Nanobody variants against a PemK-like protein from Methanoregulaceae

Target, the PemK-like protein: MKGKIVLLPFPFTDLTKAKLRPALIIFESTKDVIVSFISSKIPDTLLDTEILLAVTNKDFQLSGLKVDSVFKLDKIATILKELIIGEIGEVGSDLKKEINIKLNKIIQF

Starting nanobody, numbered sequentially along the chain: QLQLVESGGGLVQAGGSMRLSCAASRNIEDYIMGWHRQAPGKQRELVAKIYEDYASYADSVKGRFTISRDNTKNTVYLQMNSLKVEDTAVYYCAALDVFGQRTYWGQGTQVTVSS

Computed backbone of the complex, before any changes:
Amino acid sequence: MKGKIVLLPFPFTDLTKAKLRPALIIFESTKDVIVSFISSKIPDTLLDTEILLAVTNKDFQLSGLKVDSVFKLDKIATILKELIIGEIGEVGSDLKKEINIKLNKIIQF
Amino acid sequence: QLQLVESGGGLVQAGGSMRLSCAASRNIEDYIMGWHRQAPGKQRELVAKIYEDYASYADSVKGRFTISRDNTKNTVYLQMNSLKVEDTAVYYCAALDVFGQRTYWGQGTQVTVSS
């Protein structure tokens, strides 16, 4: 499942409500996945931990996303696999290279 | 505590159709609702699941089965078309808490597809 983009319900700060969110699978274990979240809210200035995937990008169609989207590579969570509703797409090879560079900076000691 | 009661199972000929229902004892909006099945001597397998308006299916039933829900009746349905003998199983309704804590199961309903 690594590199897949999935939909899952996730209750961020309001534990009484969950909404379907797209997320990138970055690690898979037996019962869980580790994900980084994807947002359709485009900030005025991207953080160093963020990647914009515009609808004009050659990898956009493969992603299964519907609009310009931001990969928030510092917004990481461990999620039960059973909470994944469906796979909508995956990241292409060029996007994987950029993701790897940014994730390495976030998690490397 | 969430209780789930399945109904609608029975005997049907191959190529036929059947609709299963799962009545929940309370509101189901915050649950991933699903149908699982277990054939004799086999492990229980996911058939379909639904949250909000998004549904997904096992490859073996895609195009033949449709899951739907009616939140005003706290009920989930499985419409099964073009039934095959290999669809014979006990079908279980399941509800997974979207806060990830617990899965609730019905007692199951038998579906038997005869050739």

All structures and effects described here were computed, and none was confirmed by experiment.

The first mutant, L96F/Q101H, altered the nanobody's CDR3, where L96 touched target E82 and L83 and Q101 had no steady partner. Computed binding went up, making this the incumbent. F96 kept both contacts, H101 reached target L80 and binder V98 gained L83, although binder K49 lost its hydrogen bond to the E82 backbone. Fuller coverage around this short helix may explain the gain.

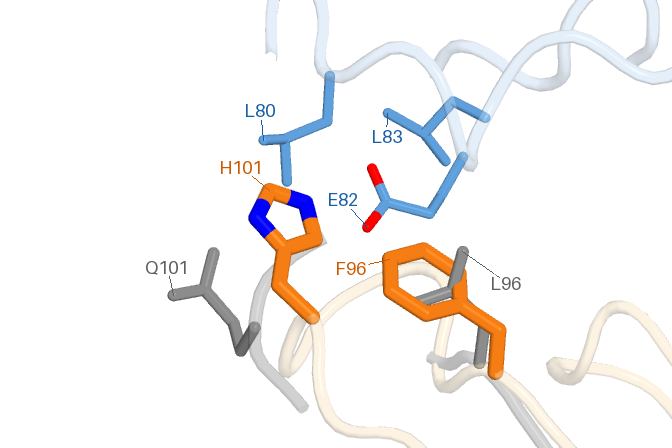
L96F/Q101H beside target L80, E82 and L83, with old side chains gray, new ones orange and target residues blue. In every panel, a dashed line is a polar contact in that particular model; only those that persist from model to model count as bonds in the text.

Y51V/E52R changed CDR2. Y51 lay against target P9, L20 and I85 and hydrogen-bonded to the A18 backbone, while E52 touched L20. The pair was predicted to be strongly deleterious. No reliable pose emerged, so the smaller side chain, the charge reversal or both could have been responsible.

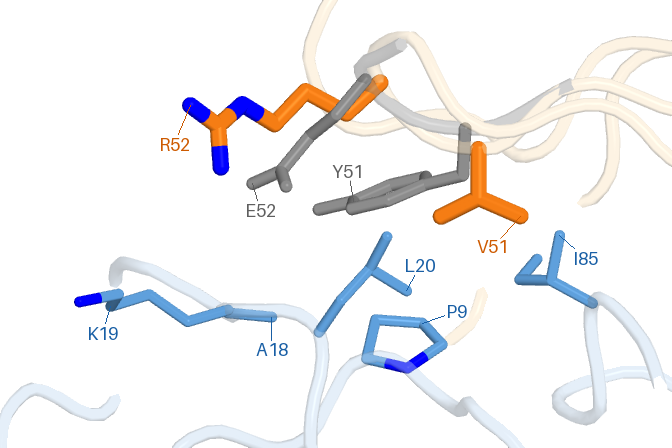
Y51V/E52R laid onto the earlier pose, near target P9, A18, L20 and I85.

In CDR3, V98F/F99Q replaced a valine touching target P9 and L83 and a phenylalanine touching K17 and A18. Computed binding went down. F98 added target A18, while Q99 shifted to L15 and hydrogen-bonded to its backbone. These gains may not have repaid the loss of the ring at 99.

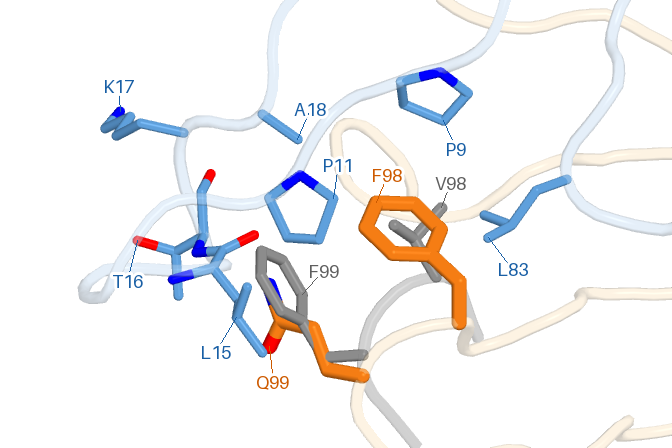
V98F/F99Q with target P9, L15, K17, A18 and L83.

F96I/V98I placed isoleucines where F96 met target E82 and L83 and V98 met P9 and L83. The prediction was deleterious. I98 gained target A18, but I96 lost L83, suggesting that a side chain branched near the backbone fitted the helix less well.

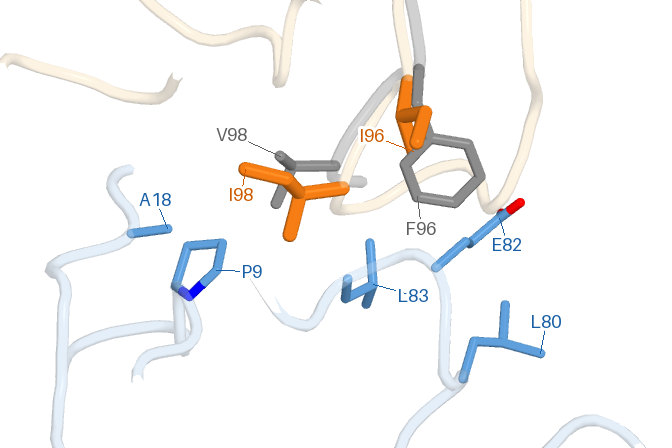
F96I/V98I with target P9, A18, E82 and L83.

D30I replaced a CDR1 aspartate that had no steady target contact. Computed binding rose, and the mutation joined the incumbent. I30 only grazed target T16, so the contacts explain little; removing a charge from the interface rim may have mattered more.

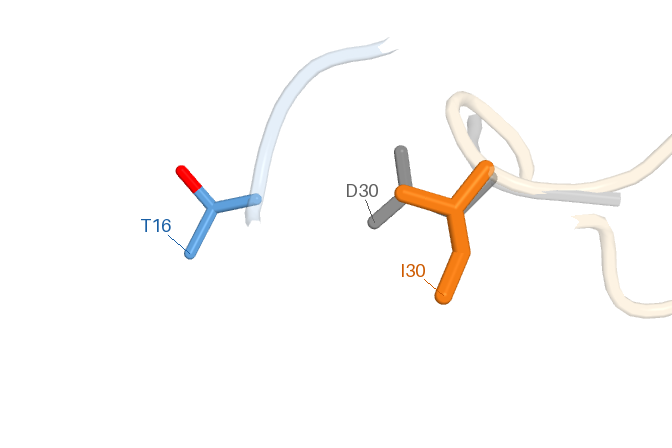
D30I near target T16.

Y51F/F96E removed the hydroxyl from the tyrosine bonded to target A18 and put an acid in place of the ring on E82 and L83. Computed binding fell sharply. F51 retained its nonpolar contacts without the hydrogen bond, and E96 sat close to the like-charged target E82. Binder V98 and F99 also lost contacts. Repulsion was a plausible cause, though neither mutation was tested alone.

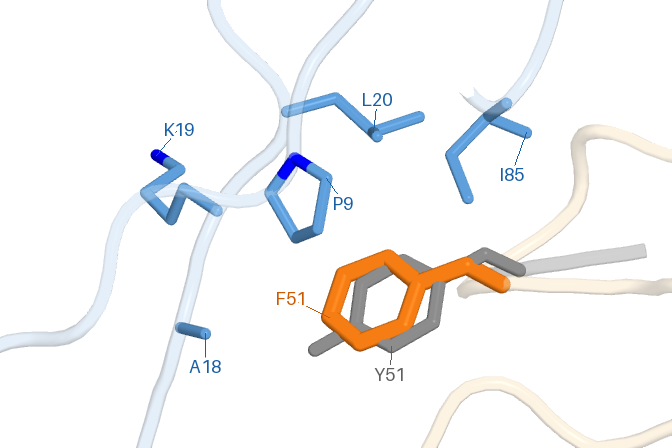
Y51F with target P9, A18, K19, L20 and I85.

Y54F altered a CDR2 tyrosine resting on target L7, L20, I85 and I88. It was predicted to be neutral and was not retained. F54 exchanged L20 for G86 and kept the other contacts, suggesting that the hydroxyl contributed little on this hydrophobic strand surface.

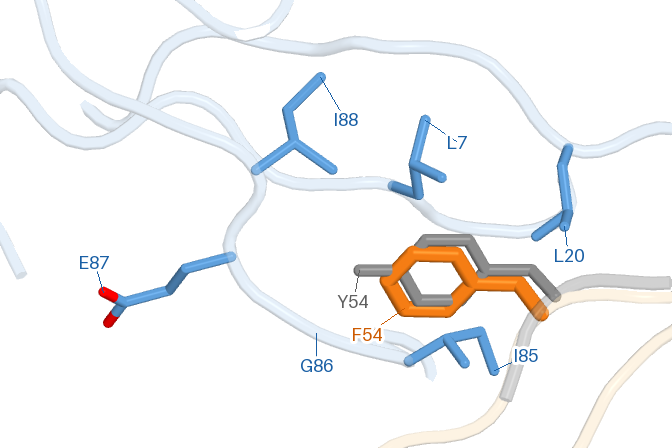
Y54F with target L7, L20, I85, G86 and I88.

Y51W/Y54H exchanged both of these tyrosines, which shared target L20 and I85, for other rings. Computed binding dropped. W51 still touched target A18 but made no hydrogen bond to it, and H54 no longer reached I88. Extra bulk at 51 or a smaller, more polar ring at 54 could account for this.

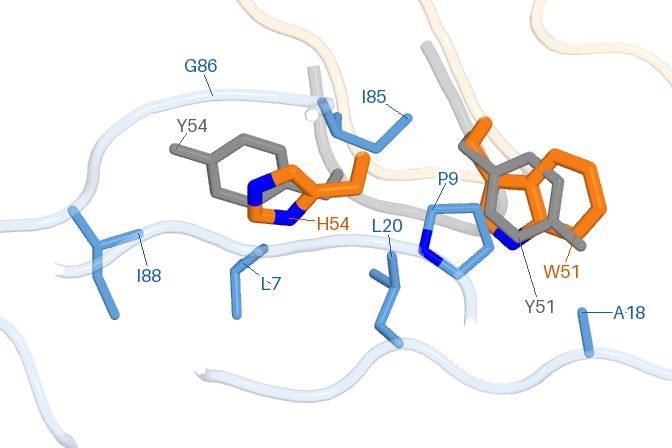
Y51W/Y54H with target L7, P9, A18, L20, I85 and I88.

Y54T/F99V replaced the ring on the target's L7 patch and the ring then spanning its loop residues P11 and L15 through A18. This mutant was predicted to be deleterious. T54 touched only target I85 and V99 had no steady contact, so both were probably too short for their sites.

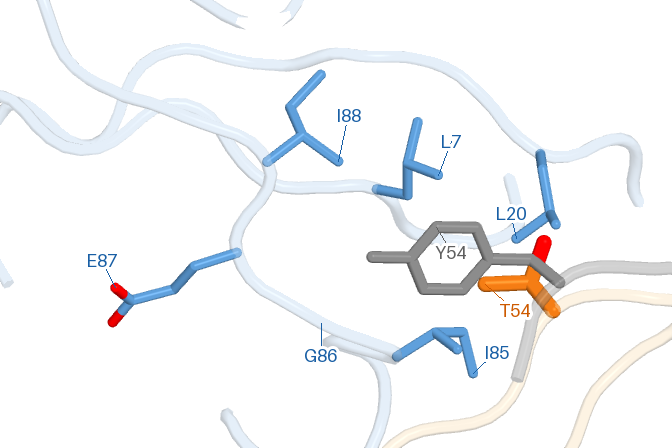
Y54T with target L7, L20, I85 and I88.

K49V/Y54N changed the same tyrosine together with a CDR2 lysine that hydrogen-bonded to the target I84 backbone and lay along I85. Computed binding went down steeply, and the nanobody could not be placed with confidence. Valine cannot donate a side-chain hydrogen bond and asparagine offers little nonpolar surface, so either may have contributed.

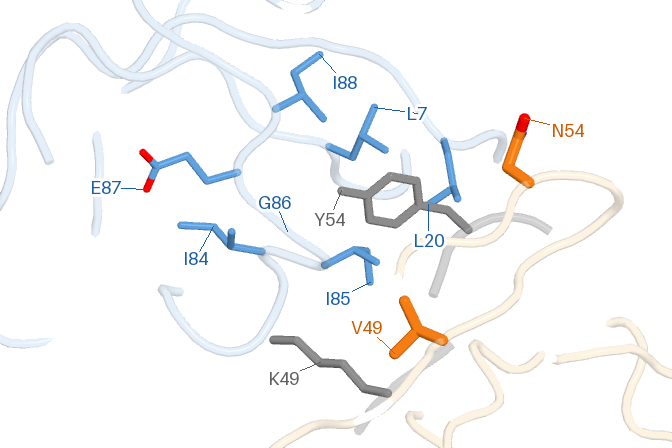
K49V/Y54N with target L7, L20, I84, I85 and I88.

F96L/G100T restored leucine opposite target E82 and L83 and replaced a CDR3 glycine with no steady contact. Computed binding was essentially unchanged, and the incumbent stayed. L96 kept both partners, T100 found none, and binder H101 gained target L83. The mutations may each have been harmless, or their effects may have cancelled.

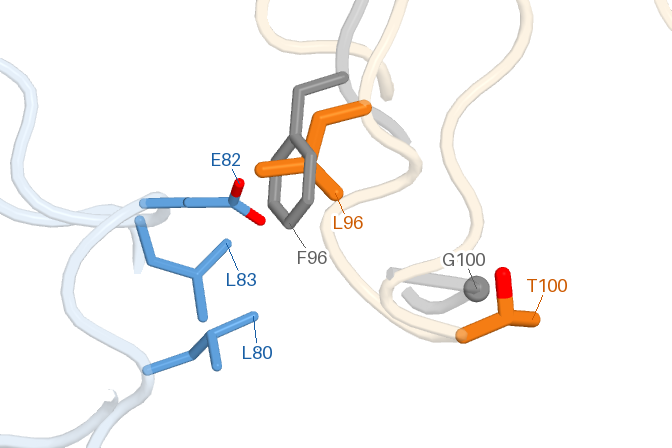
F96L/G100T with target L80, E82 and L83.

K49H/F99E altered the lysine at target I84 and I85 and the phenylalanine on the P11 to A18 loop. The combination was predicted to be highly deleterious and gave no dependable pose. Histidine may have lacked the reach of lysine, and glutamate may have been a poor substitute for a ring despite the nearby target K17.

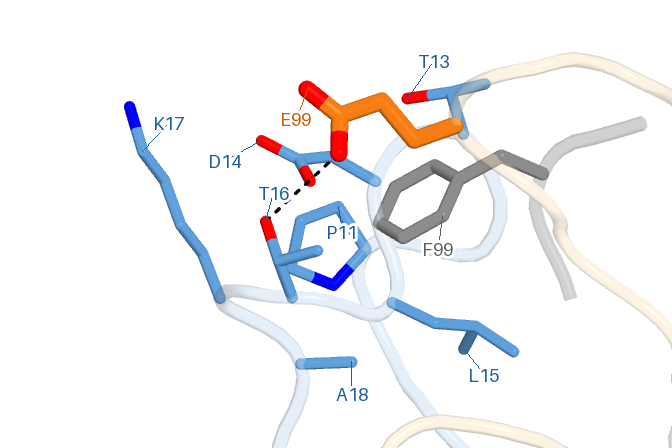
F99E beside the target loop, including P11, D14, L15 and K17.

F96L was then made alone, at the contact with target E82 and L83. Computed binding declined. Leucine touched the same residues, so the advantage of phenylalanine probably lay in its broader surface. The result also suggested that G100T had offset this loss in the earlier pair.

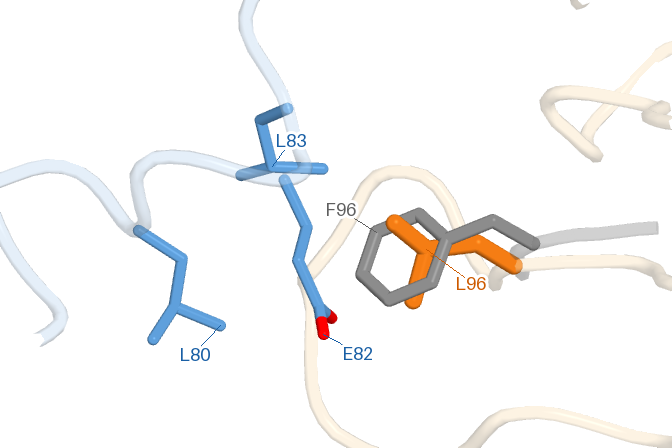
F96L with target L80, E82 and L83.

Y54E put a carboxylate where tyrosine covered target L7, L20, I85 and I88. A large fall in computed binding followed. E54 lost only I88, so the cost likely came mainly from holding a charge against hydrophobic side chains.

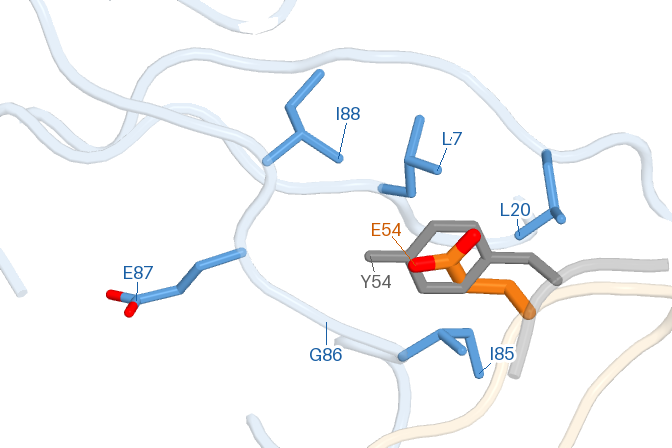
Y54E with target L7, L20, I85, E87 and I88.

F96Y added a hydroxyl to the ring lying on target E82 and L83. It was predicted to be strongly deleterious. Y96 lost L83, although binder K49 regained its hydrogen bond to the E82 backbone. The site may have been unable to accommodate the hydroxyl without displacing the ring.

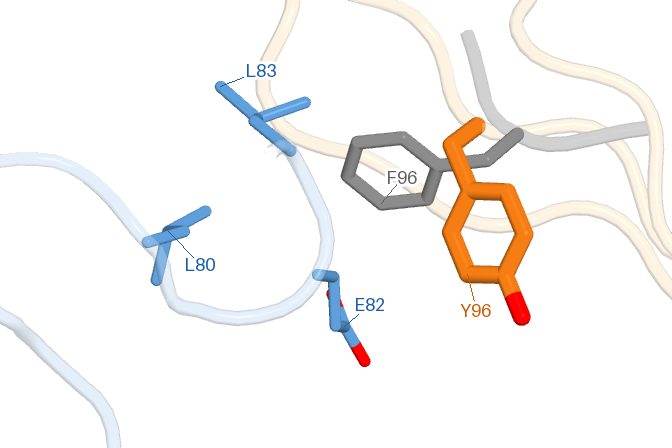
F96Y with target L80, E82 and L83.

I30V shortened the CDR1 residue that brushed target T16. Computed binding held about level, and I30 was kept. Valine made the same marginal contact, consistent with exact size mattering little here.

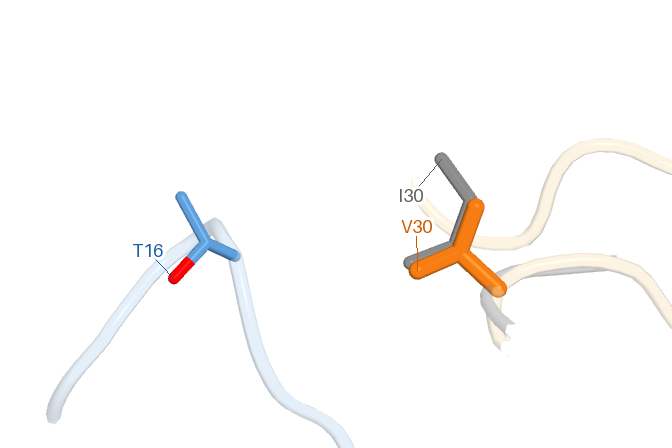
I30V near target T16.

K49Y/Y51D replaced the CDR2 residues hydrogen-bonded to the backbones of target I84 and A18, both of which also touched I85. Computed binding dropped markedly, with no trustworthy pose. A bulky ring at 49, or a charge facing nonpolar target P9, L20 and I85, may have disrupted the fit.

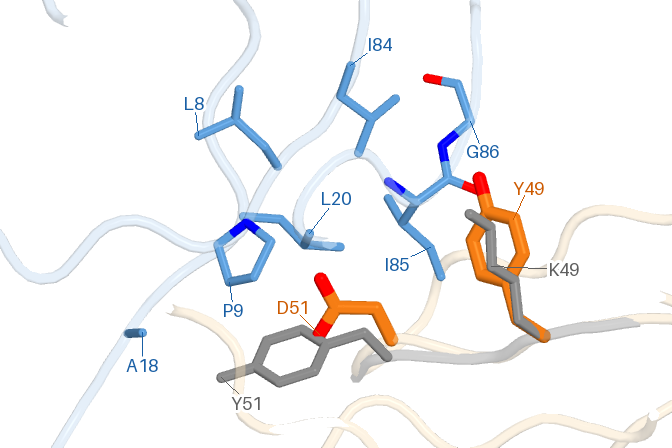
K49Y/Y51D laid onto the earlier pose, near target P9, A18, L20, I84 and I85.

A55G/G100T changed one residue in CDR2 and one in CDR3, neither in steady contact with the target. The mutant was predicted to be beneficial and became the incumbent. Neither new residue engaged the target, so contacts did not explain the gain. An effect on loop shape or flexibility is possible, since one loop gained a glycine and the other lost one.

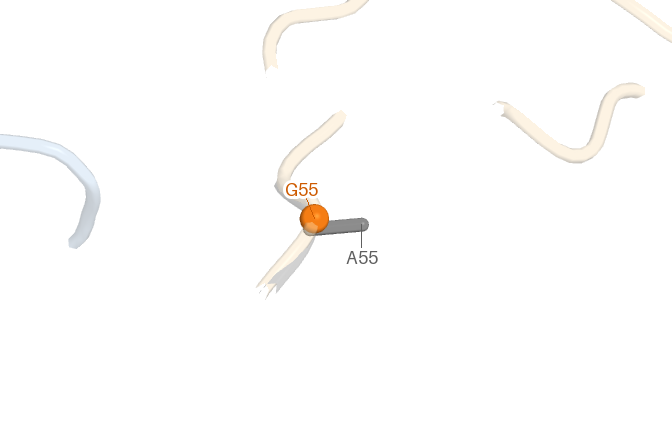
A55G, with no target residue close enough to be drawn.

Y51M/F99I replaced the tyrosine on target P9, A18, L20 and I85 and the phenylalanine on P11, L15, T16 and K17. The predicted effect was neutral, leaving the incumbent in place. M51 kept the same neighbours without the hydrogen bond, and I99 retained only P11. CDR1 may have compensated: binder E29 met target K17 and formed a backbone-to-backbone hydrogen bond with A18, while binder I30 reached L15.

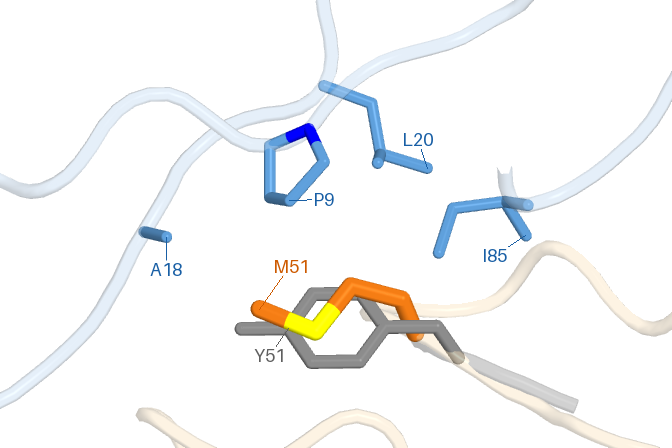
Y51M with target P9, A18, L20 and I85.

The best design overall carried D30I/A55G/L96F/G100T/Q101H. Its computed binding was far above that of the start, and its interface was predicted with moderate confidence.

Final sequence: QLQLVESGGGLVQAGGSMRLSCAASRNIEIYIMGWHRQAPGKQRELVAKIYEDYGSYADSVKGRFTISRDNTKNTVYLQMNSLKVEDTAVYYCAAFDVFTHRTYWGQGTQVTVSS

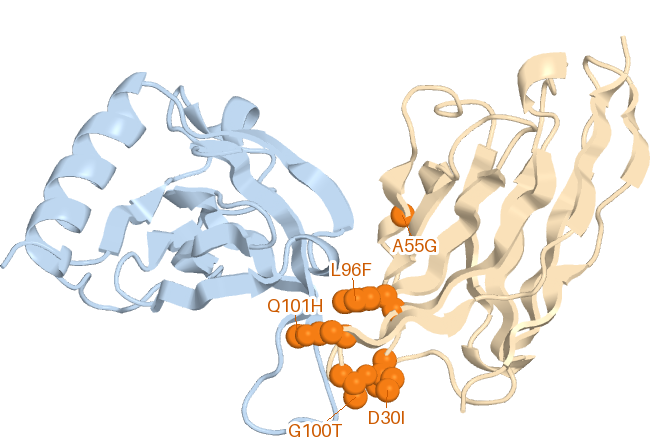
The final complex, with the target pale blue, the nanobody pale orange and side chains that differ from the start as orange spheres.

Taken together, the predictions favored nonpolar coverage of target L7, P9, L20, L83 and I85, supported by hydrogen bonds from binder K49, Y51 and S56 to the target backbone. Binder I32, on target P9, L83 and I85, and S56 were never varied. In the nanobody, the models preferred tyrosine or phenylalanine at 54 and phenylalanine at 96, alongside V98 and H101. Tyrosine at 51 and phenylalanine at 99 served well, although methionine and isoleucine were tolerated together. Isoleucine or valine suited position 30, and G55 with T100 helped without steady target contact.

The predictions disfavored glutamate at 54 and tyrosine at 96 most clearly, as each was tested alone. Evidence from paired mutations also argued against acids at 51, 96 or 99, small polar residues at 54, and replacing K49.